Target, a bacterial YwqJ-like deaminase: MSDTVPGTASSLLVQGTITSQTNLTGDGEPRLHPAVREFFDGLVPSLREPFLGYCAESALVSDRLYAVDARRADGGTTSLAEAPAHFAGAALVSRKVRPHGDPEHGAPAPLCRSCAALAEAFGITVLQDS

Starting antibody Fv, numbered sequentially along each chain: VH: QVQLQESGPGLVKPSETLSLTCTVSGWSVSGASSHWVRQAPGKGLEWLGVIRFDGNTYYNTPFTSRLTISVDTSKNQFSLKLSSVTAADTAVYYCARSDWLALAHWGQGTLVTVSS VL: EIVLTQSPDFQSVTPKEKVTITCRASQSVSNSLHWYQQKPDQSPKLLIKHAKTLQSGIPSRFSGSGSGTDFTLTINSLEAEDAATYYCQQDGSDPETFGQGTKLEIK

Computed backbone of the complex, before any changes:
Amino acid sequence: MSDTVPGTASSLLVQGTITSQTNLTGDGEPRLHPAVREFFDGLVPSLREPFLGYCAESALVSDRLYAVDARRADGGTTSLAEAPAHFAGAALVSRKVRPHGDPEHGAPAPLCRSCAALAEAFGITVLQDS
Amino acid sequence: QVQLQESGPGLVKPSETLSLTCTVSGWSVSGASSHWVRQAPGKGLEWLGVIRFDGNTYYNTPFTSRLTISVDTSKNQFSLKLSSVTAADTAVYYCARSDWLALAHWGQGTLVTVSS
Amino acid sequence: EIVLTQSPDFQSVTPKEKVTITCRASQSVSNSLHWYQQKPDQSPKLLIKHAKTLQSGIPSRFSGSGSGTDFTLTINSLEAEDAATYYCQQDGSDPETFGQGTKLEIK
Repeated sequence: MSDTVPGTASSLLVQGTITSQTNLTGDGEPRLHPAVREFFDGLVPSLREPFLGYCAESALVSDRLYAVDARRADGGTTSLAEAPAHFAGAALVSRKVRPHGDPEHGAPAPLCRSCAALAEAFGITVLQDS
Repeated sequence: QVQLQESGPGLVKPSETLSLTCTVSGWSVSGASSHWVRQAPGKGLEWLGVIRFDGNTYYNTPFTSRLTISVDTSKNQFSLKLSSVTAADTAVYYCARSDWLALAHWGQGTLVTVSS
Repeated sequence: EIVLTQSPDFQSVTPKEKVTITCRASQSVSNSLHWYQQKPDQSPKLLIKHAKTLQSGIPSRFSGSGSGTDFTLTINSLEAEDAATYYCQQDGSDPETFGQGTKLEIK
């Protein structure tokens, strides 16, 4: 039985709260929020990366939206149209995760085309160290 | 819950335009991509095209000159028009909606026969 | 255009047996490969999305595997109601395409 190390770790800062995720490896199934699934369903093919929806960034956006839903008094699900408002002032950073001793560990990881489009659509600032 | 229902004439004459409508209930027609798929009798599934929520359309290569997919948000419907039909266009026509790109929701299908 | 080739075209099977259906893509589609079941006179039903993810409401005897060009649908203990035609479908490249189908019948 082999273990795999995630290739990317990402953090999302929204209104003073930091959450973190890694990209999904192995047989795991991402739990994408309906608004994120709807956004990805509408992407033009040129913006679709391989393994769409399996990245750390889409998981972070989904986690935030599920947290928003949990606080709704009406028990409803945040729509794609409503979703960007919940990311006002948000920032996102992604780093490479590598085995012990690899000099690339902790280096900036660029967002893929699909997650860059998601961040742009939701008004999330992507932070770079360069 | 998303539900889809095809409607339109079951008989179309050769050279005329096949016109079908899919009524969507449970969700907005503009909230996901809307597809048409057909199946000739005894044959496999054939993807015809899609209209995405931004209004952009993509059609399978054999149909690019004959196919139009459109949406009517006020009626929560999307539609197919296939011009210059022949007997080869006789098929069951399905509307479908994707969820994360997989075709998760299907109508019941409607048989369209192209005959004199 | 990506061609999806299914194997076998037809299989007559005995209940409780394990059934394996393959789908091979002419180019890599990553995990953008889905499986559908179609019973006679019914619309297709999504079984497996993204190569491996079981759709809600689908029995656990169905599973999917593979990535890239080679994909497999498995029915681990066939039931009589599984007699149907099965299709793979890709959306990794436009136009979206279906495999030619695999028909399962009960012996």

All structures and binding effects described here were computed, not measured.

## Round 1

Heavy-chain D54→M + light-chain D91→S removed two negative charges. D54, in CDR-H2, had no stable contact with the target, while D91, in CDR-L3, grazed target R48. The variant ranked worse than the start, which remained the parent sequence. It could not be placed reliably on the target. Losing an acid near the arginine may have mattered, but the mutations were not tested separately.

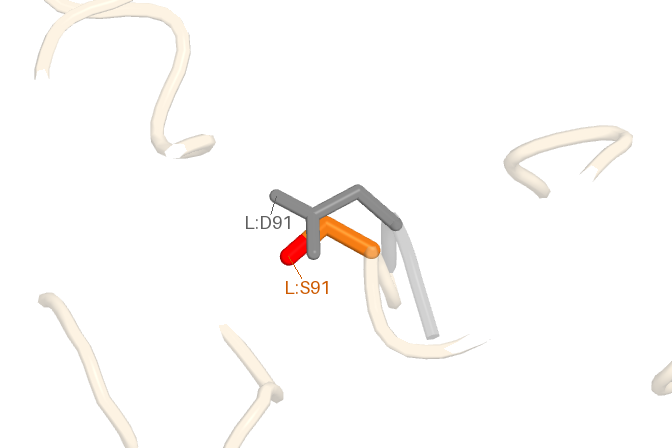
Light-chain D91→S, with the old side chain in gray and the new in orange; target residues, blue in close-ups, are too distant to appear here. Only one of the repeated predictions is pictured each time, with dashes for its possible hydrogen bonds; a bond that most other predictions lack is treated as absent in the text.

## Round 2

In heavy-chain R52→Y + D99→Y, two charged residues became aromatic. R52, in CDR-H2, had sat near the like charge of target R48, and D99, in CDR-H3, had formed a salt bridge with target R37. Predicted affinity was lower, and the pair was dropped. No dependable binding geometry emerged. Any relief of repulsion at position 52 may have been outweighed by the loss of the salt bridge.

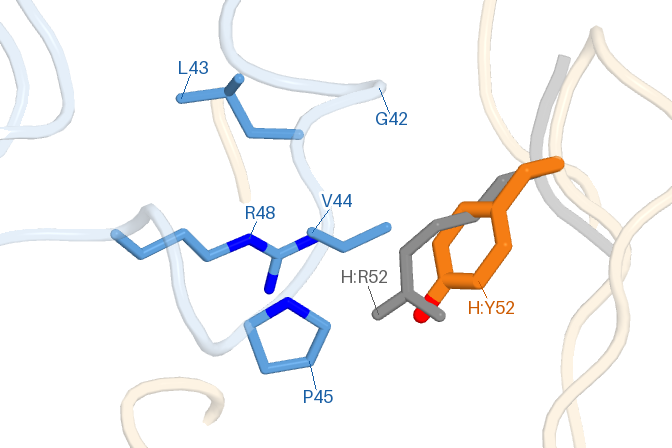
Heavy-chain R52→Y, overlaid on the parent pose, with target G42, L43, V44, P45 and R48.

## Round 3

Heavy-chain A32→G removed a methyl group from a CDR-H1 residue that lightly touched target E38 and D41. The mutation was predicted to be advantageous and entered the parent sequence. Glycine kept the same light contacts, while heavy-chain L101 stopped packing against target D41. The contacts did not explain the gain, though a smaller, more flexible residue may have suited the close approach to the target helix.

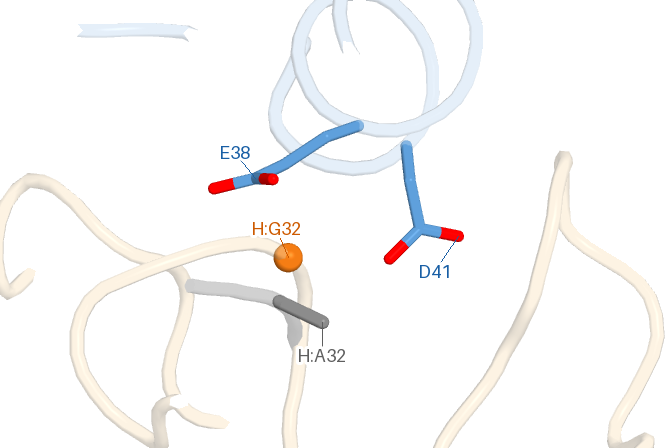
Heavy-chain A32→G beside target E38 and D41.

## Round 4

Heavy-chain L101→D replaced a CDR-H3 leucine that lay against target R48 and L52 and hydrogen-bonded through its backbone to target D41. The variant was predicted to bind much more weakly and was set aside. Its placement was uncertain. Aspartate probably gave up nonpolar packing while bringing a negative charge close to target D41.

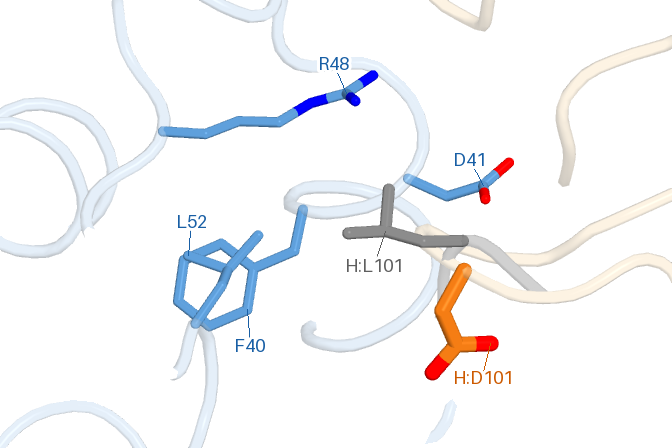
Heavy-chain L101→D, overlaid on the parent pose, with target F40, D41, R48 and L52.

## Round 5

Heavy-chain N56→D + D99→E altered a CDR-H2 residue that brushed target V44 and lengthened the acid paired with target R37. This combination ranked far worse, leaving the parent sequence unchanged. The complex was too uncertain to assign contacts. Although both substitutions were chemically modest, the longer acid may have fitted the salt bridge poorly, or the added charge at position 56 may have been unfavorable.

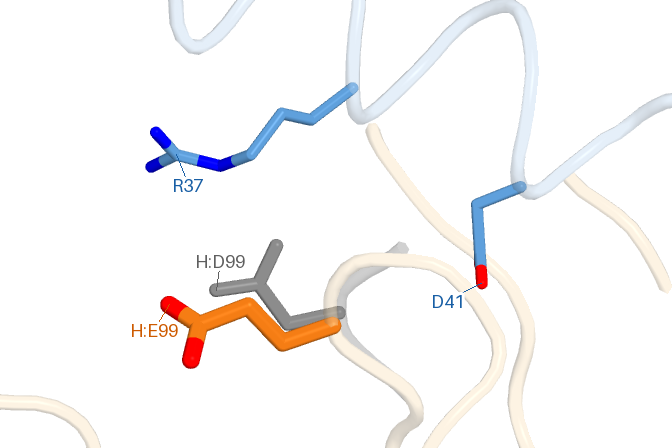
Heavy-chain D99→E, overlaid on the parent pose, with target R37 and D41.

## Round 6

Next came light-chain S30→M + D91→E. S30, in CDR-L1, had rested against target P50 and F51, and D91 had made a backbone hydrogen bond to target R48. The pair was predicted to be damaging and was not kept. No clear bound arrangement was found. Both side chains grew, so crowding at either site was a possible cause.

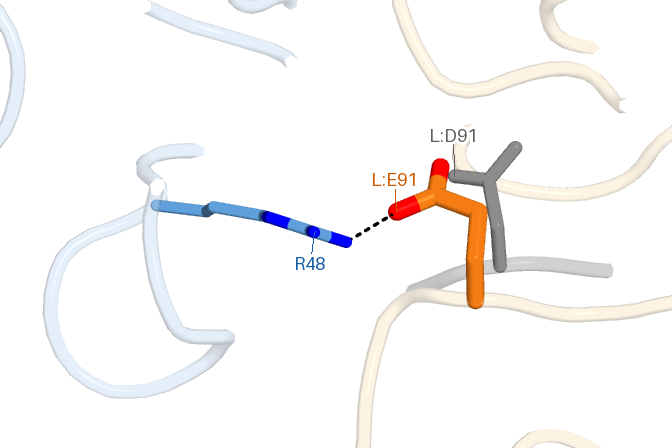
Light-chain D91→E near target R48.

## Round 7

Heavy-chain S33→P changed a CDR-H1 serine that hydrogen-bonded to target D41 through both its backbone and its side chain. Predicted affinity was much lower, and serine stayed. The variant had no trustworthy pose, but chemistry suggested a reason: proline lacks both the backbone NH and the hydroxyl that let serine donate hydrogen bonds, and it restricts the shape of the loop.

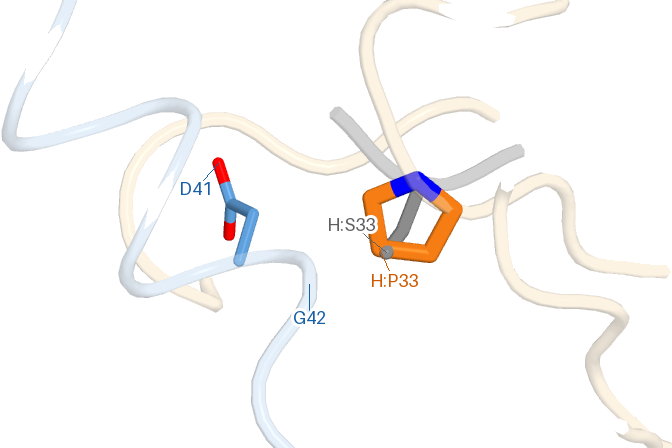
Heavy-chain S33→P with target D41 and G42.

## Round 8

Heavy-chain S98→I + light-chain G92→K changed CDR-H3 and CDR-L3 together. S98 had hydrogen-bonded to target D41, and G92 had only skimmed target P45. The variant ranked far better and became the parent sequence.

I98 packed against target D41, while K92 remained in slight contact with target P45. Heavy-chain G32 gained a backbone-to-backbone hydrogen bond with target E38. Heavy-chain W100 picked up target F40 but lost its contact with target Y54 and its hydrogen bond to the backbone of target L52, and light-chain S30 left target P50. Isoleucine may have filled space better and resettled the loops against the helix, although neither mutation could be credited alone.

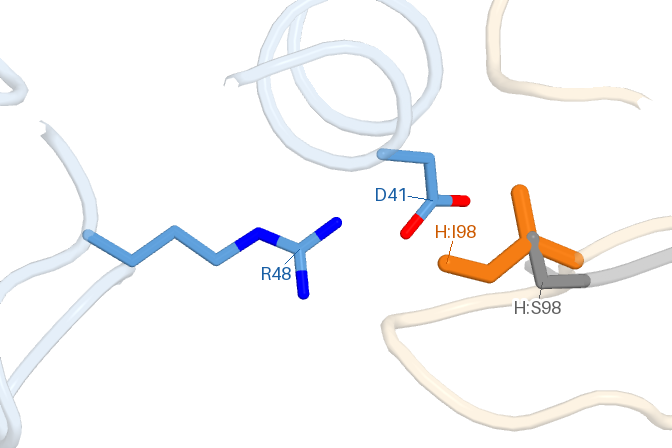
Heavy-chain S98→I with target D41 and R48.

## Round 9

Heavy-chain R52→F + F53→L altered adjacent CDR-H2 residues. R52 had packed against target G42 and V44, close to R48, while F53 had covered target F39, G42 and L80. Predicted binding was much weaker, so both were retained in the parent sequence.

F52 contacted the target from G42 through P45. L53 kept target F39 and G42 and added a backbone hydrogen bond with the latter, but no longer reached L80. Elsewhere, heavy-chain D99 lost its salt bridge to target R37, and light-chain D94 lost contact with target P45. These losses plausibly outweighed the new local contacts.

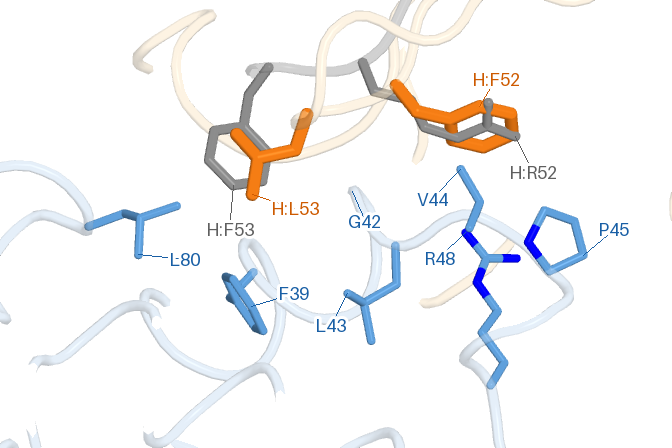
Heavy-chain R52→F + F53→L with target F39, G42, L43, V44, P45, R48 and L80.

## Round 10

Heavy-chain W27→K + light-chain E96→Y replaced a CDR-H1 tryptophan lying against target E38 and a CDR-L3 glutamate with no persistent target contact. Predicted affinity was higher, and both mutations were carried forward.

K27 preserved the packing and added a salt bridge with target E38, to which the backbone of heavy-chain G32 also gained a hydrogen bond. Y96 made only glancing contact with target P45 and R48. Lysine, with its long aliphatic stem and positive tip, seemed well matched to the glutamate, but its share of the gain was not isolated.

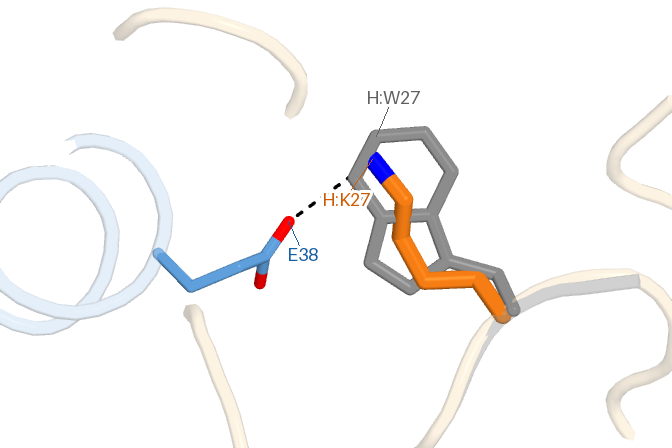
Heavy-chain W27→K beside target E38.

## Round 11

Heavy-chain S33→D + I98→T changed two neighbors of target D41, which S33 now touched lightly and I98 packed against. The pair was predicted to be severely damaging and was discarded. No reliable complex was obtained. Aspartate may have repelled target D41, and the smaller threonine may have offered it less packing surface.

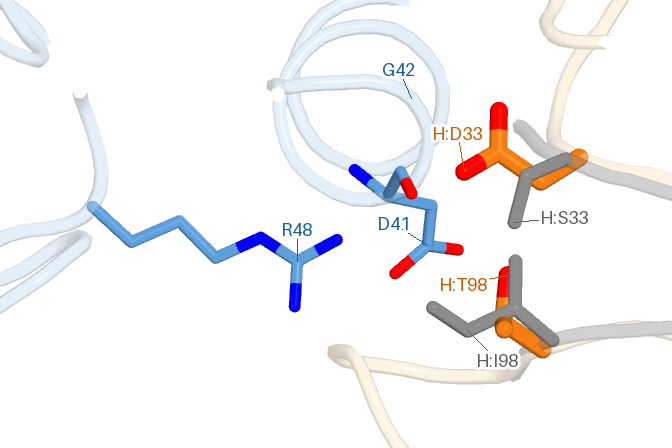
Heavy-chain S33→D + I98→T with target D41, G42 and R48.

## Round 12

Heavy-chain G32→L + D99→F introduced two hydrophobic side chains. The G32 backbone had hydrogen-bonded to target E38, and D99 had bridged to target R37 while lying near the like charge of D41. The variant ranked far worse than the parent sequence, which stood. Its binding mode was unresolved. Phenylalanine could not supply the salt bridge, and leucine may have obstructed the approach of CDR-H1.

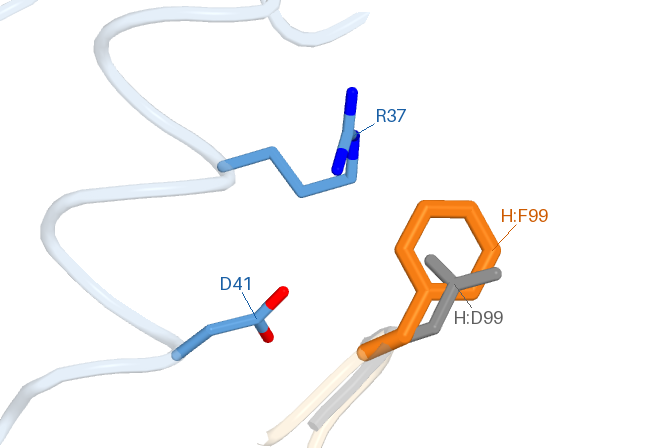
Heavy-chain D99→F with target R37 and D41.

## Round 13

In heavy-chain S34→W + L101→E, the CDR-H1 serine had no consistent target contact, whereas the leucine packed against target R48 and L52 and made a backbone hydrogen bond to D41. The variant was predicted to bind more weakly and was not adopted.

W34 found no steady partner either. E101 kept the hydrogen bond and the contact with target L52 but lost the packing against R48. Heavy-chain W100 traded target P30 and G53 for L32, and heavy-chain K27 stopped packing against target E38. Together with round 4, this suggested that an acid suited position 101 poorly despite the nearby arginine, though W34 may have contributed.

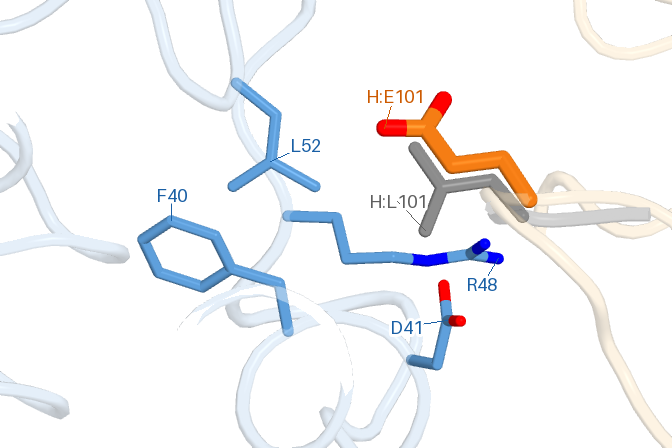
Heavy-chain L101→E with target F40, D41, R48 and L52.

## Round 14

Heavy-chain F53→M + W100→Y exchanged two large aromatics. F53 had contacted target F39, G42 and L80, and W100 had spread across target E29, P30, R37, F40, L52 and G53. Predicted affinity was far lower, and the parent sequence was kept.

M53 lost target L80. Y100 retained the backbone hydrogen bond to target D41 and hydrogen-bonded to R37, but its packing shrank to that arginine. Heavy-chain G32 lost a hydrogen bond to target E38, and heavy-chain K27 came near the like charge of target R37. Reduced packing was the likely cost, which a new salt bridge between light-chain D91 and target R48 apparently did not offset.

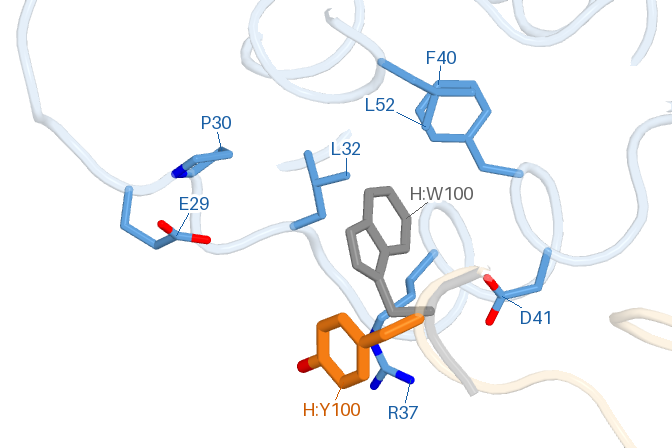
Heavy-chain W100→Y with target E29, P30, L32, R37, F40, D41 and L52.

## Round 15

Light-chain D94→I replaced a CDR-L3 aspartate resting against target P45. The mutation was predicted to be strongly damaging and was left out. Isoleucine still met target P45, and light-chain Y96 now packed there too, so the contacts gave no explanation. The β-branched shape of isoleucine may have fitted the loop poorly.

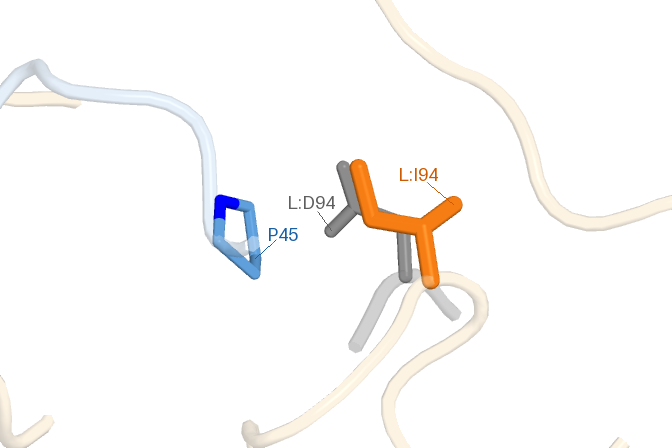
Light-chain D94→I beside target P45.

## Round 16

Heavy-chain G32→Q added a side chain where the CDR-H1 backbone hydrogen-bonded to target E38. It ranked far worse, and glycine remained. The variant could not be positioned with confidence. Since alanine had also ranked below glycine, as had the leucine-containing pair, this position probably had little room for a side chain or needed glycine's backbone freedom.

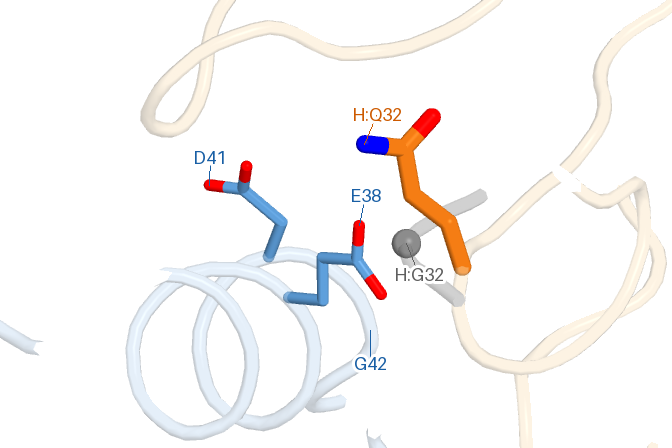
Heavy-chain G32→Q with target E38, D41 and G42.

## Round 17

Light-chain D94→Y put an aromatic ring in place of the aspartate next to target P45. It was predicted to be tolerated, ranking about level with the parent sequence, which was retained. Tyrosine packed against target V44 and P45, and light-chain Y96 also settled against that proline, without evident benefit. The charge at position 94 therefore seemed dispensable, pointing to shape as the likelier problem with isoleucine.

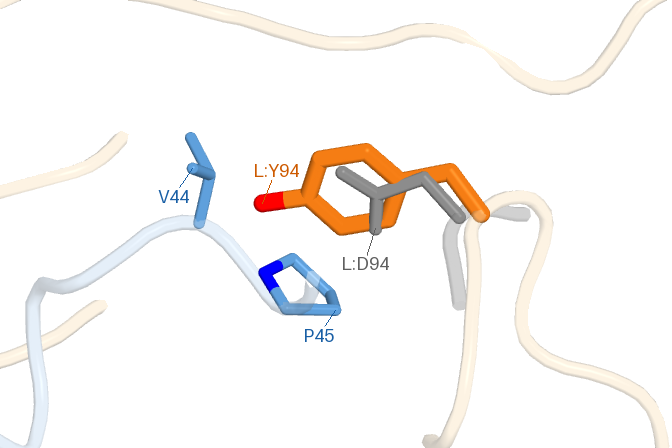
Light-chain D94→Y with target V44 and P45.

## Final design

The best design was the round 10 variant, carrying heavy-chain W27→K + A32→G + S98→I and light-chain G92→K + E96→Y. It ranked far better than the start, and its interface was predicted with confidence.

Final sequence: VH: QVQLQESGPGLVKPSETLSLTCTVSGKSVSGGSSHWVRQAPGKGLEWLGVIRFDGNTYYNTPFTSRLTISVDTSKNQFSLKLSSVTAADTAVYYCARIDWLALAHWGQGTLVTVSS VL: EIVLTQSPDFQSVTPKEKVTITCRASQSVSNSLHWYQQKPDQSPKLLIKHAKTLQSGIPSRFSGSGSGTDFTLTINSLEAEDAATYYCQQDKSDPYTFGQGTKLEIK

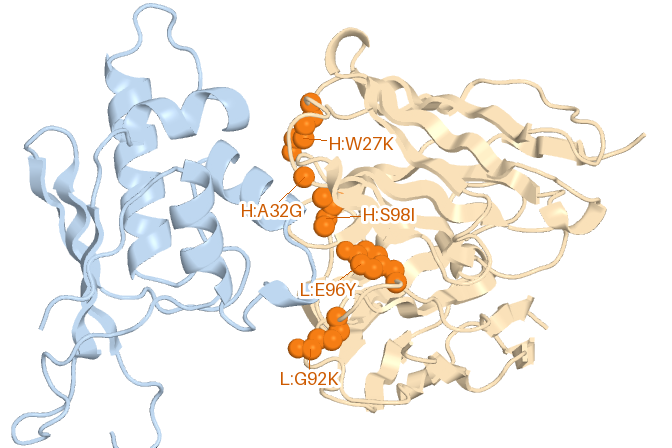
The final complex, with the target in pale blue, the binder in pale orange and side chains that differ from the start as orange spheres.

## What the predictions favored

The predictions favored heavy-chain loops fitted closely around the target helix from R37 to G42. On the heavy chain, the clearest preferences, each from single mutations, were glycine at 32 against target E38, serine over proline at 33 beside target D41, and leucine over aspartate at 101 against target R48 and L52.

Paired mutations gave more tentative support for other heavy-chain choices: a positive lysine at 27 for target E38, a nonpolar isoleucine at 98 against target D41, and a short acid at 99 for target R37. They also favored keeping arginine at 52 along target G42 and V44, phenylalanine at 53 reaching target L80, and the broad tryptophan ring at 100.

The light chain played a smaller part in the modelled interface. Its framework K49, never varied, formed a salt bridge with target E29, and its position 94 accepted aspartate or tyrosine against target P45, but not isoleucine. On the heavy chain, the predictions argued against any tested side chain at 32, new acids near target D41, and smaller residues at 53 and 100.